# Lecture Notes: Fitting a Nanobody to a CXXX Repeat Peptide Modification System Protein

The target is a CXXX repeat peptide modification system protein from Bacillota; the sequence may be one domain of it. The binder is a nanobody. Both chains are numbered sequentially from their first residue, not by an antibody scheme.

Target sequence: MNVKKIGKVNIGEKRAMEKIYNKRAALDELIFTICKESSPELYKKVSDDLNNAINEYNNWWKNISEKYNWIIGKDEYLILDFNTCDVIVEKLNSCENKI

Starting binder sequence: QVQLVESGGGLVQAGGSLRLSCTASGRTSSIDIVAWFRQAPGKERDRVSAIVISPGSTWYHDSVKGRFTISRDNAKNTVYLQMNSLKPEDTAVYYCAAILMRTTYEPLKFDYWGQGTQVTVSS

Predicted complex (target, then binder):
């Protein structure tokens, strides 16, 4: 399959996303261990922090796409390769993903 | 590490509506794409709709466009498929499936699947 590369980000931009990704993953691990019923205030705090990390993730993509003027189809999405800093376009309607 | 559970299936008359839910549990923060598939008797499983969790891009198969709406609720780790104006042809087992966020490029593959929920549309 041919990889459709739309561009690259710089190392600082990649490191910013890595930080967001790691924070989101850590909060997801943490919230999984909290019983909402017995620790509702802690659950709410961690849930709020996770939602904020998700918003940071969304904002990173929005800002990066605006900076580089990347325009993709409504059935397309972007993937960042953390090793190469390449940004790759993939289509949601690919038939490769049949069962 | 991710489990998906569908709900909301059932029997409905043609022209009616149902809302399917796909609730994720486990390490859900890495879910990147959720899709709904359906399989009618004697047919292959076909993708009906998909959503990218961020930024929320959506896709619909032509046979359901305008009638079905995919959406998500981040707080509940749930993706919905609102199905309106149902037809007997929509009768199928509906499955949700997920792709995890990748930190290096690899071919796209739905590795996590729910058990399915039956939707039956009577005339």
């Amino acid at each position: 399959m041919n990889v459709k590369k739309i561009g690259k980000v710089n190392i600082g931009e990649k490191r910013a996303m890595e930080k967001i990704y790691n924070k989101r993953a850590a909060l997801d691990e943490l919230i999984f261990t909290i019983c909402k019923e017995s620790s509702p205030e802690l659950y709410k705090k961690v849930s709020d922090d996770l939602n904020n990390a998700i918003n940071e993730y969304n904002n990173w993509w929005k800002n990066i796409s605006e900076k580089y003027n990347w325009i993709i189809g409504k059935d397309e999405y972007l993937i960042l390769d953390f090793n190469t800093c390449d940004v790759i376009v993939e289509k949601l309607n690919s038939c490769e993903n049949k069962i | 590490q991710v489990q998906l559970v569908e709900s909301g299936g059932g029997l409905v008359q043609a022209g009616g509506s149902l809302r399917l839910s796909c609730t994720a549990s486990g390490r859900t923060s890495s879910i990147d794409i959720v899709a709904w598939f359906r399989q009618a008797p004697g047919k292959e499983r076909d993708r009906v709709s998909a959503i990218v969790i961020s930024p929320g891009s959506t896709w619909y198969h032509d046979s359901v466009k305008g009638r079905f709406t995919i959406s998500r609720d981040n707080a509940k780790n749930t993706v919905y498929l609102q199905m309106n104006s149902l037809k007997p042809e929509d009768t199928a087992v509906y499955y949700c499936a997920a792709i995890l966020m990748r930190t290096t490029y690899e071919p796209l593959k739905f590795d996590y699947w729910g058990q399915g929920t039956q939707v039956t549309v009577s005339s």

Every structure and every outcome below is computed; nothing has been measured at the bench.

## The site

The target offers a mixed surface. Its helices contribute Y21, R24, A25, D28, E29 and F32, then L50, I54, Y57 and N58. Its strands contribute E76 through D81, with I88, E90 and K91. Loop residues, among them V3, K74, D75, N83, L92 and N93, fill in the edges. Greasy and aromatic patches therefore lie close to acidic residues.

In the starting binder, CDR1 faces the first helix: R27 forms a salt bridge with E29, and S29 hydrogen-bonds to D28. CDR2 places V52 on Y77 and L92, and W59 on D75, L92 and N93. CDR3 sets M101 against Y21 and Y57, while Y105 lies among V3, I79 and I88. Framework residue R47 hydrogen-bonds to the backbone of L92, N93 and S94.

Each trial below is made on the incumbent, the best design so far. Before reading an outcome, try to guess it.

## Trial 1: S to G at position 57, Y to F at position 105

Binder S57, in CDR2, only grazes K74, E76 and L92. Y105, in CDR3, packs on V3, I79 and I88, hydrogen-bonds to E90, and uses its backbone to hydrogen-bond to D81.

S57G with Y105F / the target: no appreciable effect, as predicted. The incumbent stays.

F105 keeps the packing and the backbone bond, and now also rests on E90 in place of the hydrogen bond. Probably the aromatic ring matters more here than the hydroxyl.

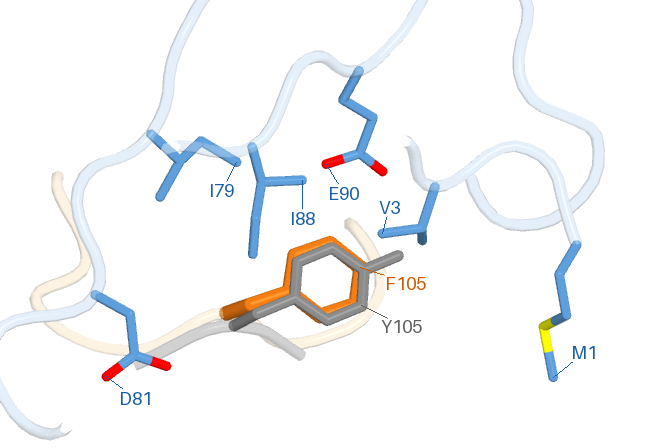
Close-up of Y105F, with the old side chain gray, the new one orange, and target residues M1, V3, I79, D81, I88 and E90 blue. Dashes in these pictures mark polar contacts in a single prediction; the text counts only contacts that most of the models share.

## Trial 2: T to L at position 58, M to R at position 101, T to I at position 104

T58, in CDR2, lightly meets K74, D75 and L92. In CDR3, M101 packs on Y21 and Y57, and T104 on D81 and N83.

T58L, M101R and T104I together — modelled call: far worse. The incumbent stays.

The model finds no placement it can trust, so there are no new contacts to read. Arginine brings charge to a spot where methionine met two aromatic residues, which may hurt, but the three changes cannot be separated.

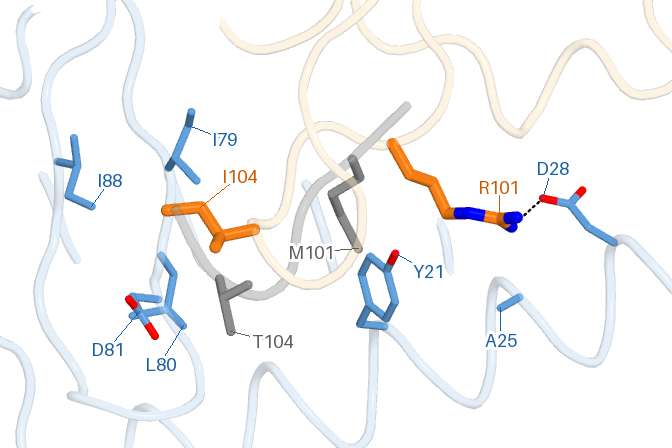
Close-up of M101R and T104I near target residues Y21, A25, D28, I79, L80, D81 and I88.

## Trial 3: S to G at position 29

S29, in CDR1, packs on D28 and hydrogen-bonds to it through its side chain. Its backbone also hydrogen-bonds to R24 and D28.

In terms of binding the target, S29G presumably leaves the binder on par with the incumbent, which stays.

G29 keeps both backbone bonds, and neighboring S30 now hydrogen-bonds to D28. That replacement plausibly covers the loss of the serine side chain.

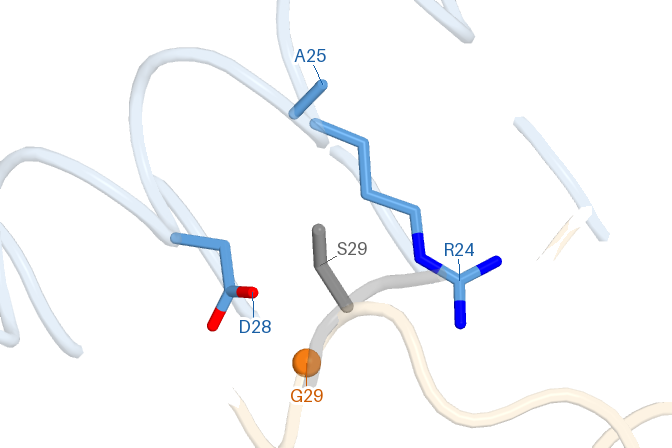
Close-up of S29G beside target residues R24, A25 and D28.

## Trial 4: T to V at position 104

T104, in CDR3, packs on D81 and N83. Valine is close to threonine in size but has no hydroxyl.

Tagged T104V, the binder is now predicted to bind the target far less readily. The incumbent stays.

Again the model reaches no dependable arrangement. With size nearly unchanged, the likely problem is the loss of polarity beside D81 and N83.

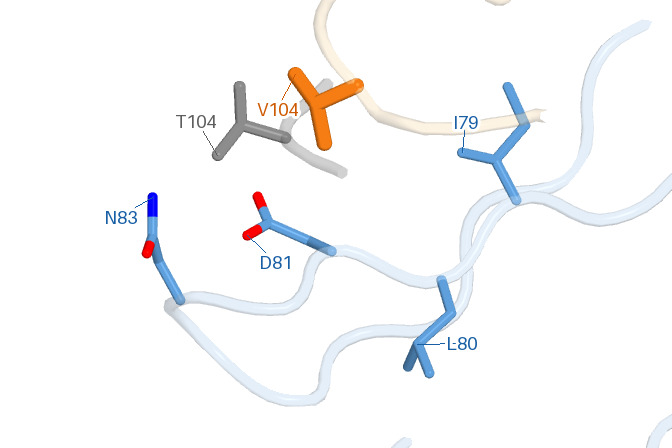
Close-up of T104V with target residues I79, L80, D81 and N83.

## Trial 5: D to F at position 32

D32, in CDR1, just brushes Y77 on the target's strand.

D32F / the target: favorable, by prediction. The design with F32 becomes the incumbent.

F32 packs on Y77 and I79. Elsewhere, R102 gives up its hydrogen bond to Y77, and L108 its packing on E90. An aromatic side chain probably suits this aromatic and greasy patch better than a charged one, enough to outweigh those losses.

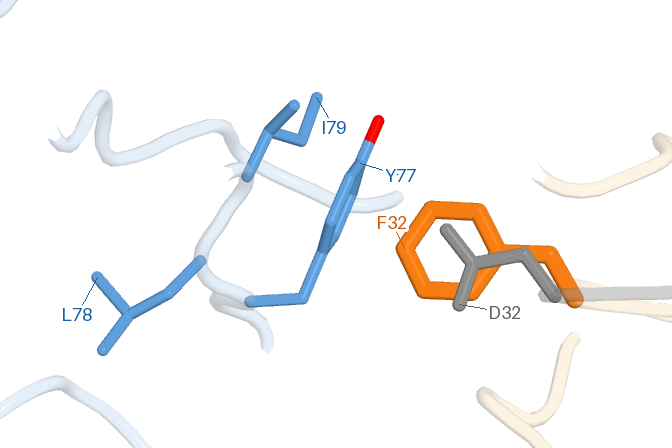
Close-up of D32F with target residues Y77, L78 and I79.

## Trial 6: T to G at position 104

In the incumbent, T104 packs on D81. Glycine removes the side chain altogether.

T104G — expected call: worse. The incumbent stays.

G104 has only slight contact with I79, L80 and D81. Next door, Y105 loses its packing on I79 and its backbone hydrogen bond to D81. Glycine's lack of a side chain likely weakens the local fit, and its flexibility may disturb Y105 too.

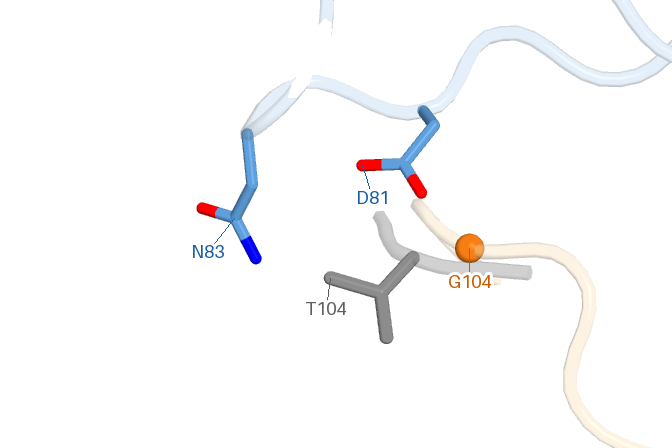
Close-up of T104G with target residues D81 and N83.

## Trial 7: F to D at position 32, I to L at position 53, P to G at position 107

F32 packs on Y77 and I79. I53, in CDR2, and P107, in CDR3, have no lasting contact with the target.

In terms of binding the target, F32D, I53L and P107G together presumably make the binder inferior to the incumbent, which stays.

D32 holds nothing steadily, and positions 53 and 107 remain out of contact. S30 gains a hydrogen bond to D28, while Y105 and L108 gain packing on E90. The loss at position 32 is the likeliest cause, since trial 5 tests that same exchange alone in the other direction.

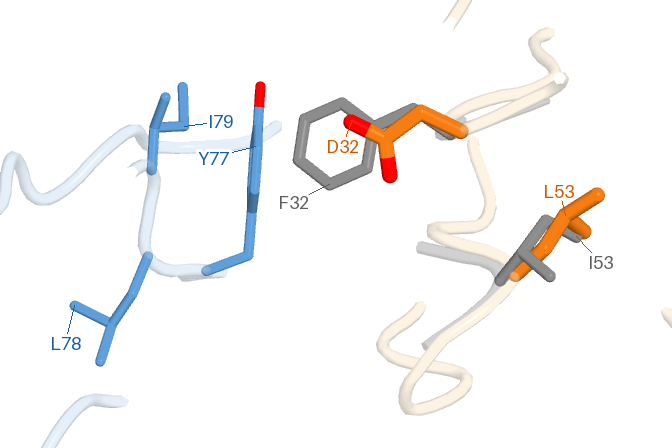
Close-up of F32D and I53L near target residues Y77, L78 and I79.

## Trial 8: S to Q at position 29, M to D at position 101, Y to K at position 105

S29 packs on D28 and L50 and keeps its hydrogen bonds to R24 and D28. M101 packs on Y21, R24 and Y57. Y105 packs on V3, I79 and I88, with its backbone bonded to D81.

Tagged S29Q, M101D and Y105K, the binder is now predicted to bind the target far less readily. The incumbent stays.

No trustworthy pose emerges. Two charged side chains replace ones that packed on largely nonpolar or aromatic neighbors, a plausible cost, though the trial cannot say which change matters most.

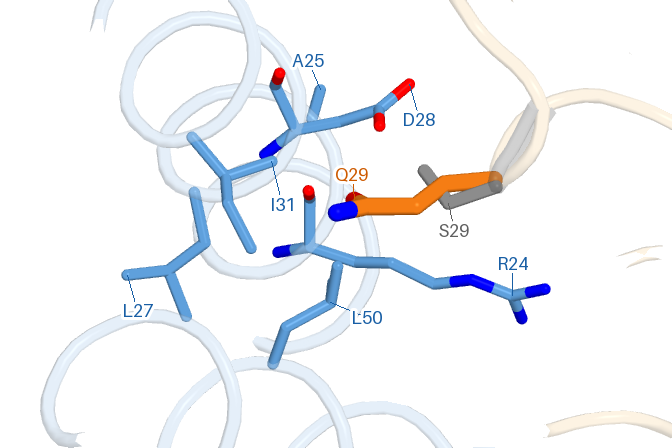
Close-up of S29Q, laid onto the earlier design's pose, with target residues R24, A25, L27, D28, I31 and L50.

## Trial 9: G to V at position 26, S to R at position 29, S to G at position 57

G26, beside CDR1, grazes the target's F32. S29 has the contacts just described, and S57 now hydrogen-bonds to the backbone of E76.

G26V, S29R and S57G / the target: no appreciable effect, as modelled. The incumbent stays.

V26 still grazes F32, R29 has no steady partner, and G57 merely skims K74 and L92. Meanwhile S30 bonds to D28, S54 bonds to R24, and P55 packs on N58. These gains may offset the losses.

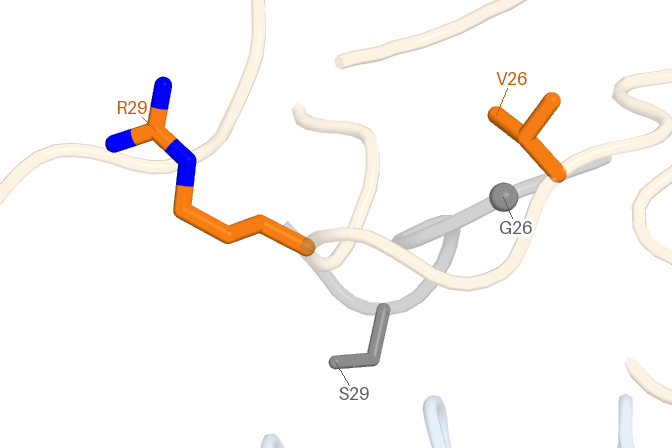
Close-up of S29R and G26V, with the old binder laid onto the new pose and no target residue close enough to be drawn.

## Trial 10: S to A at position 57

S57 hydrogen-bonds to the backbone of E76. Alanine cannot make that side-chain bond.

S57A — predicted call: no real difference. The incumbent stays.

A57 lightly touches K74, E76 and L92, and the binder's F32 loses its packing on I79 while the contact with Y77 remains. The serine's hydrogen bond is apparently worth little.

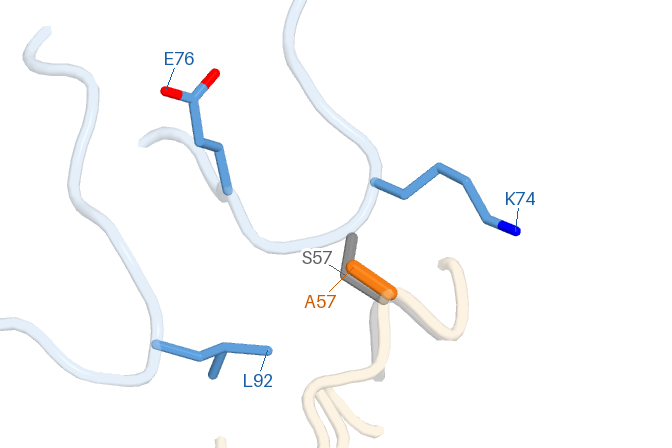
Close-up of S57A with target residues K74, E76 and L92.

## Trial 11: S to R at position 30, L to M at position 108

S30, in CDR1, barely reaches D28. L108, in CDR3, packs on Y77.

In terms of binding the target, S30R with L108M presumably makes the binder superior to the incumbent. Both changes carry forward.

R30 packs on A25, M108 covers both Y77 and L92, and R27 adds packing on the target's F32. A positive charge near D28 and E29 is plausibly welcome, but the two changes share any credit.

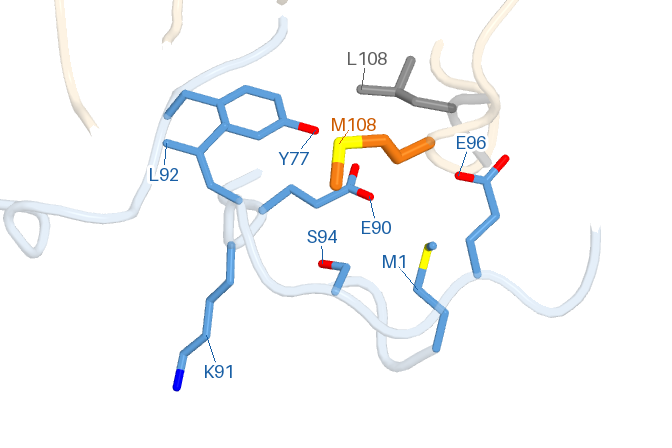
Close-up of L108M with target residues M1, Y77, E90, K91, L92, S94 and E96.

## Trial 12: R to W at position 27, S to I at position 54

R27, in CDR1, packs on E29 and F32 and forms a salt bridge with E29. S54, in CDR2, hydrogen-bonds to N58.

Tagged R27W and S54I, the binder is now predicted to bind the target far less readily. The incumbent stays.

W27 only skims D28. The binder's I54 packs on the target's I54, Y57 and N58, yet this does not rescue the design. Losing the charge pairing with E29 probably contributes.

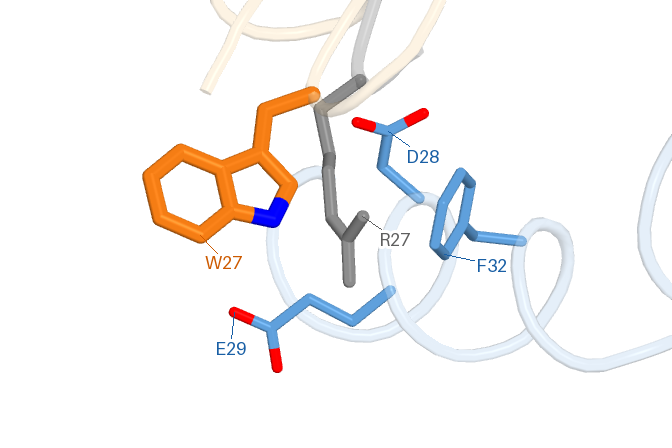
Close-up of R27W with target residues D28, E29 and F32.

## Trial 13: S to Q at position 29, T to L at position 58, M to L at position 101

S29 packs on D28 and L50 and hydrogen-bonds to R24 and D28. T58 grazes K74, D75 and L92. M101 packs on Y21, R24 and Y57.

S29Q, T58L and M101L / the target: favorable, by prediction. All three changes carry forward.

Q29 holds D28 and L50, with backbone bonds to R24 and D28. L58 gains a backbone-to-backbone hydrogen bond with K74, and L101 keeps all three of methionine's partners. The contacts do not show which change helps.

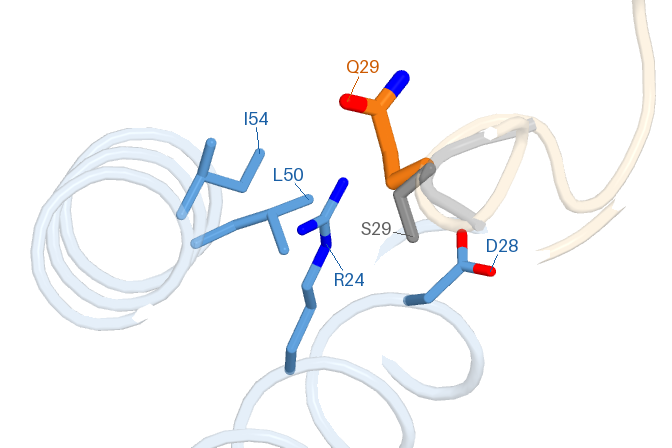
Close-up of S29Q with target residues R24, D28, L50 and I54.

## Trial 14: R to Y at position 27, F to M at position 32, S to N at position 54

R27 packs on E29 and F32 and pairs its charge with E29. The binder's F32 packs on Y77, and S54 hydrogen-bonds to N58.

R27Y, F32M and S54N — modelled call: worse. The incumbent stays.

Y27 keeps the packing but not the salt bridge. M32 and N54 make only glancing contact, and R30 leaves A25. Losing both a charge pair and an aromatic contact is a reasonable explanation, with the shares unknown.

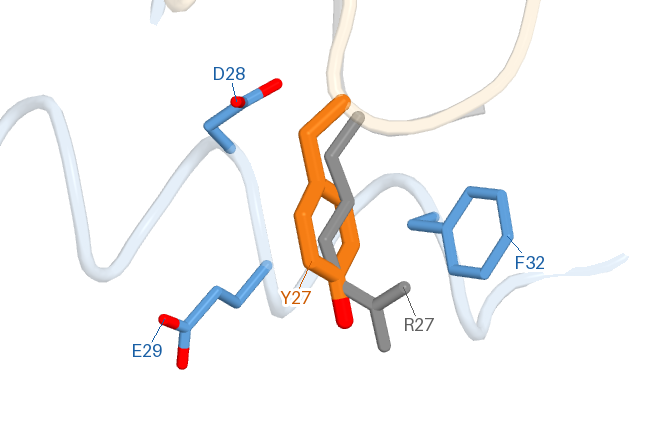
Close-up of R27Y with target residues D28, E29 and F32.

## Trial 15: V to Y at position 52, Y to I at position 105

V52, in CDR2, packs on Y77 and L92. Y105 packs on V3, I79 and I88 and hydrogen-bonds to E90, with its backbone bonded to D81.

In terms of binding the target, V52Y with Y105I presumably makes the binder far inferior to the incumbent, which stays.

The model cannot settle on an interface. Isoleucine is greasy but not aromatic, so the missing ring may matter; the bulkier residue at 52 is an equally open suspect.

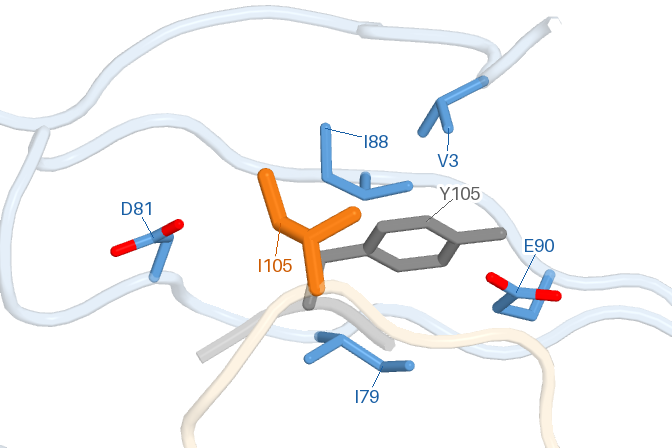
Close-up of Y105I with target residues V3, I79, D81, I88 and E90.

## Trial 16: T to I at position 28, L to E at position 101, T to S at position 104

T28, in CDR1, grazes D28. L101 packs on Y21, R24 and Y57, and T104 packs on D81.

Tagged T28I, L101E and T104S, the binder is now predicted to bind the target far less readily. The incumbent stays.

E101 gains a salt bridge with R24 and a hydrogen bond to Y57, and S57 bonds to the backbone of K74. However, S104 only grazes D81 and N83, Q29 loses its backbone bond to R24, and R30 loses both A25 and its salt bridge with D28. The new charge pair evidently does not make up for the rest.

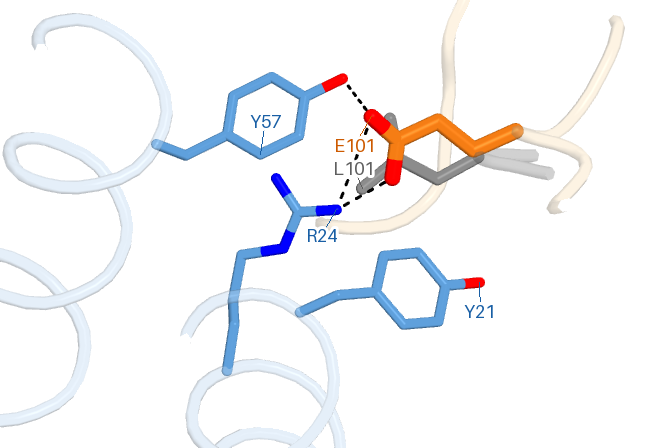
Close-up of L101E with target residues Y21, R24 and Y57.

## The best design

The overall best is the design from trial 13. It carries S29Q, S30R, D32F, T58L, M101L and L108M, and is predicted to bind far better than the start.

Final binder sequence: QVQLVESGGGLVQAGGSLRLSCTASGRTQRIFIVAWFRQAPGKERDRVSAIVISPGSLWYHDSVKGRFTISRDNAKNTVYLQMNSLKPEDTAVYYCAAILLRTTYEPMKFDYWGQGTQVTVSS

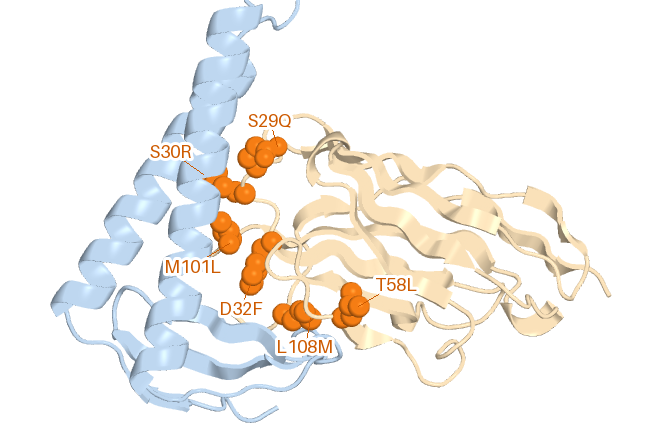
The whole final complex, with the target pale blue, the binder pale orange, and the side chains that differ from the start shown as orange spheres.

## What this target wants from a binder

The predictions favor positive charge in CDR1 facing D28 and E29. Arginine at 27 pairs with E29, and both combinations that replace it do worse. Arginine at 30 pairs with D28 and E29 in the final model, though it arrived together with L108M.

At position 32, facing Y77, they favor phenylalanine. This is the clearest gain, because D32F was tried alone; aspartate and methionine later appear only in losing combinations.

In CDR3, position 101 favors an uncharged, greasy side chain against Y21, R24 and Y57. Arginine, aspartate and glutamate all fare far worse there, though always in company. Position 104 favors threonine beside D81: valine and glycine each lose alone, and isoleucine and serine lose in combinations. Position 105 favors an aromatic ring among V3, I79 and I88. Phenylalanine is tolerated, while lysine and isoleucine appear only in designs that fail badly.

Other positions are more forgiving. Position 29 accepts glycine, and position 57 accepts alanine, with little predicted change. Leucine at 58 appears in one losing and one winning combination, so its own value remains open. I33, R47, W59 and T103 also make contacts, but none was varied, so their importance is untested.

Above all, avoid charge at 101, avoid losing threonine at 104, and do not assume that a new contact pays for the ones it displaces.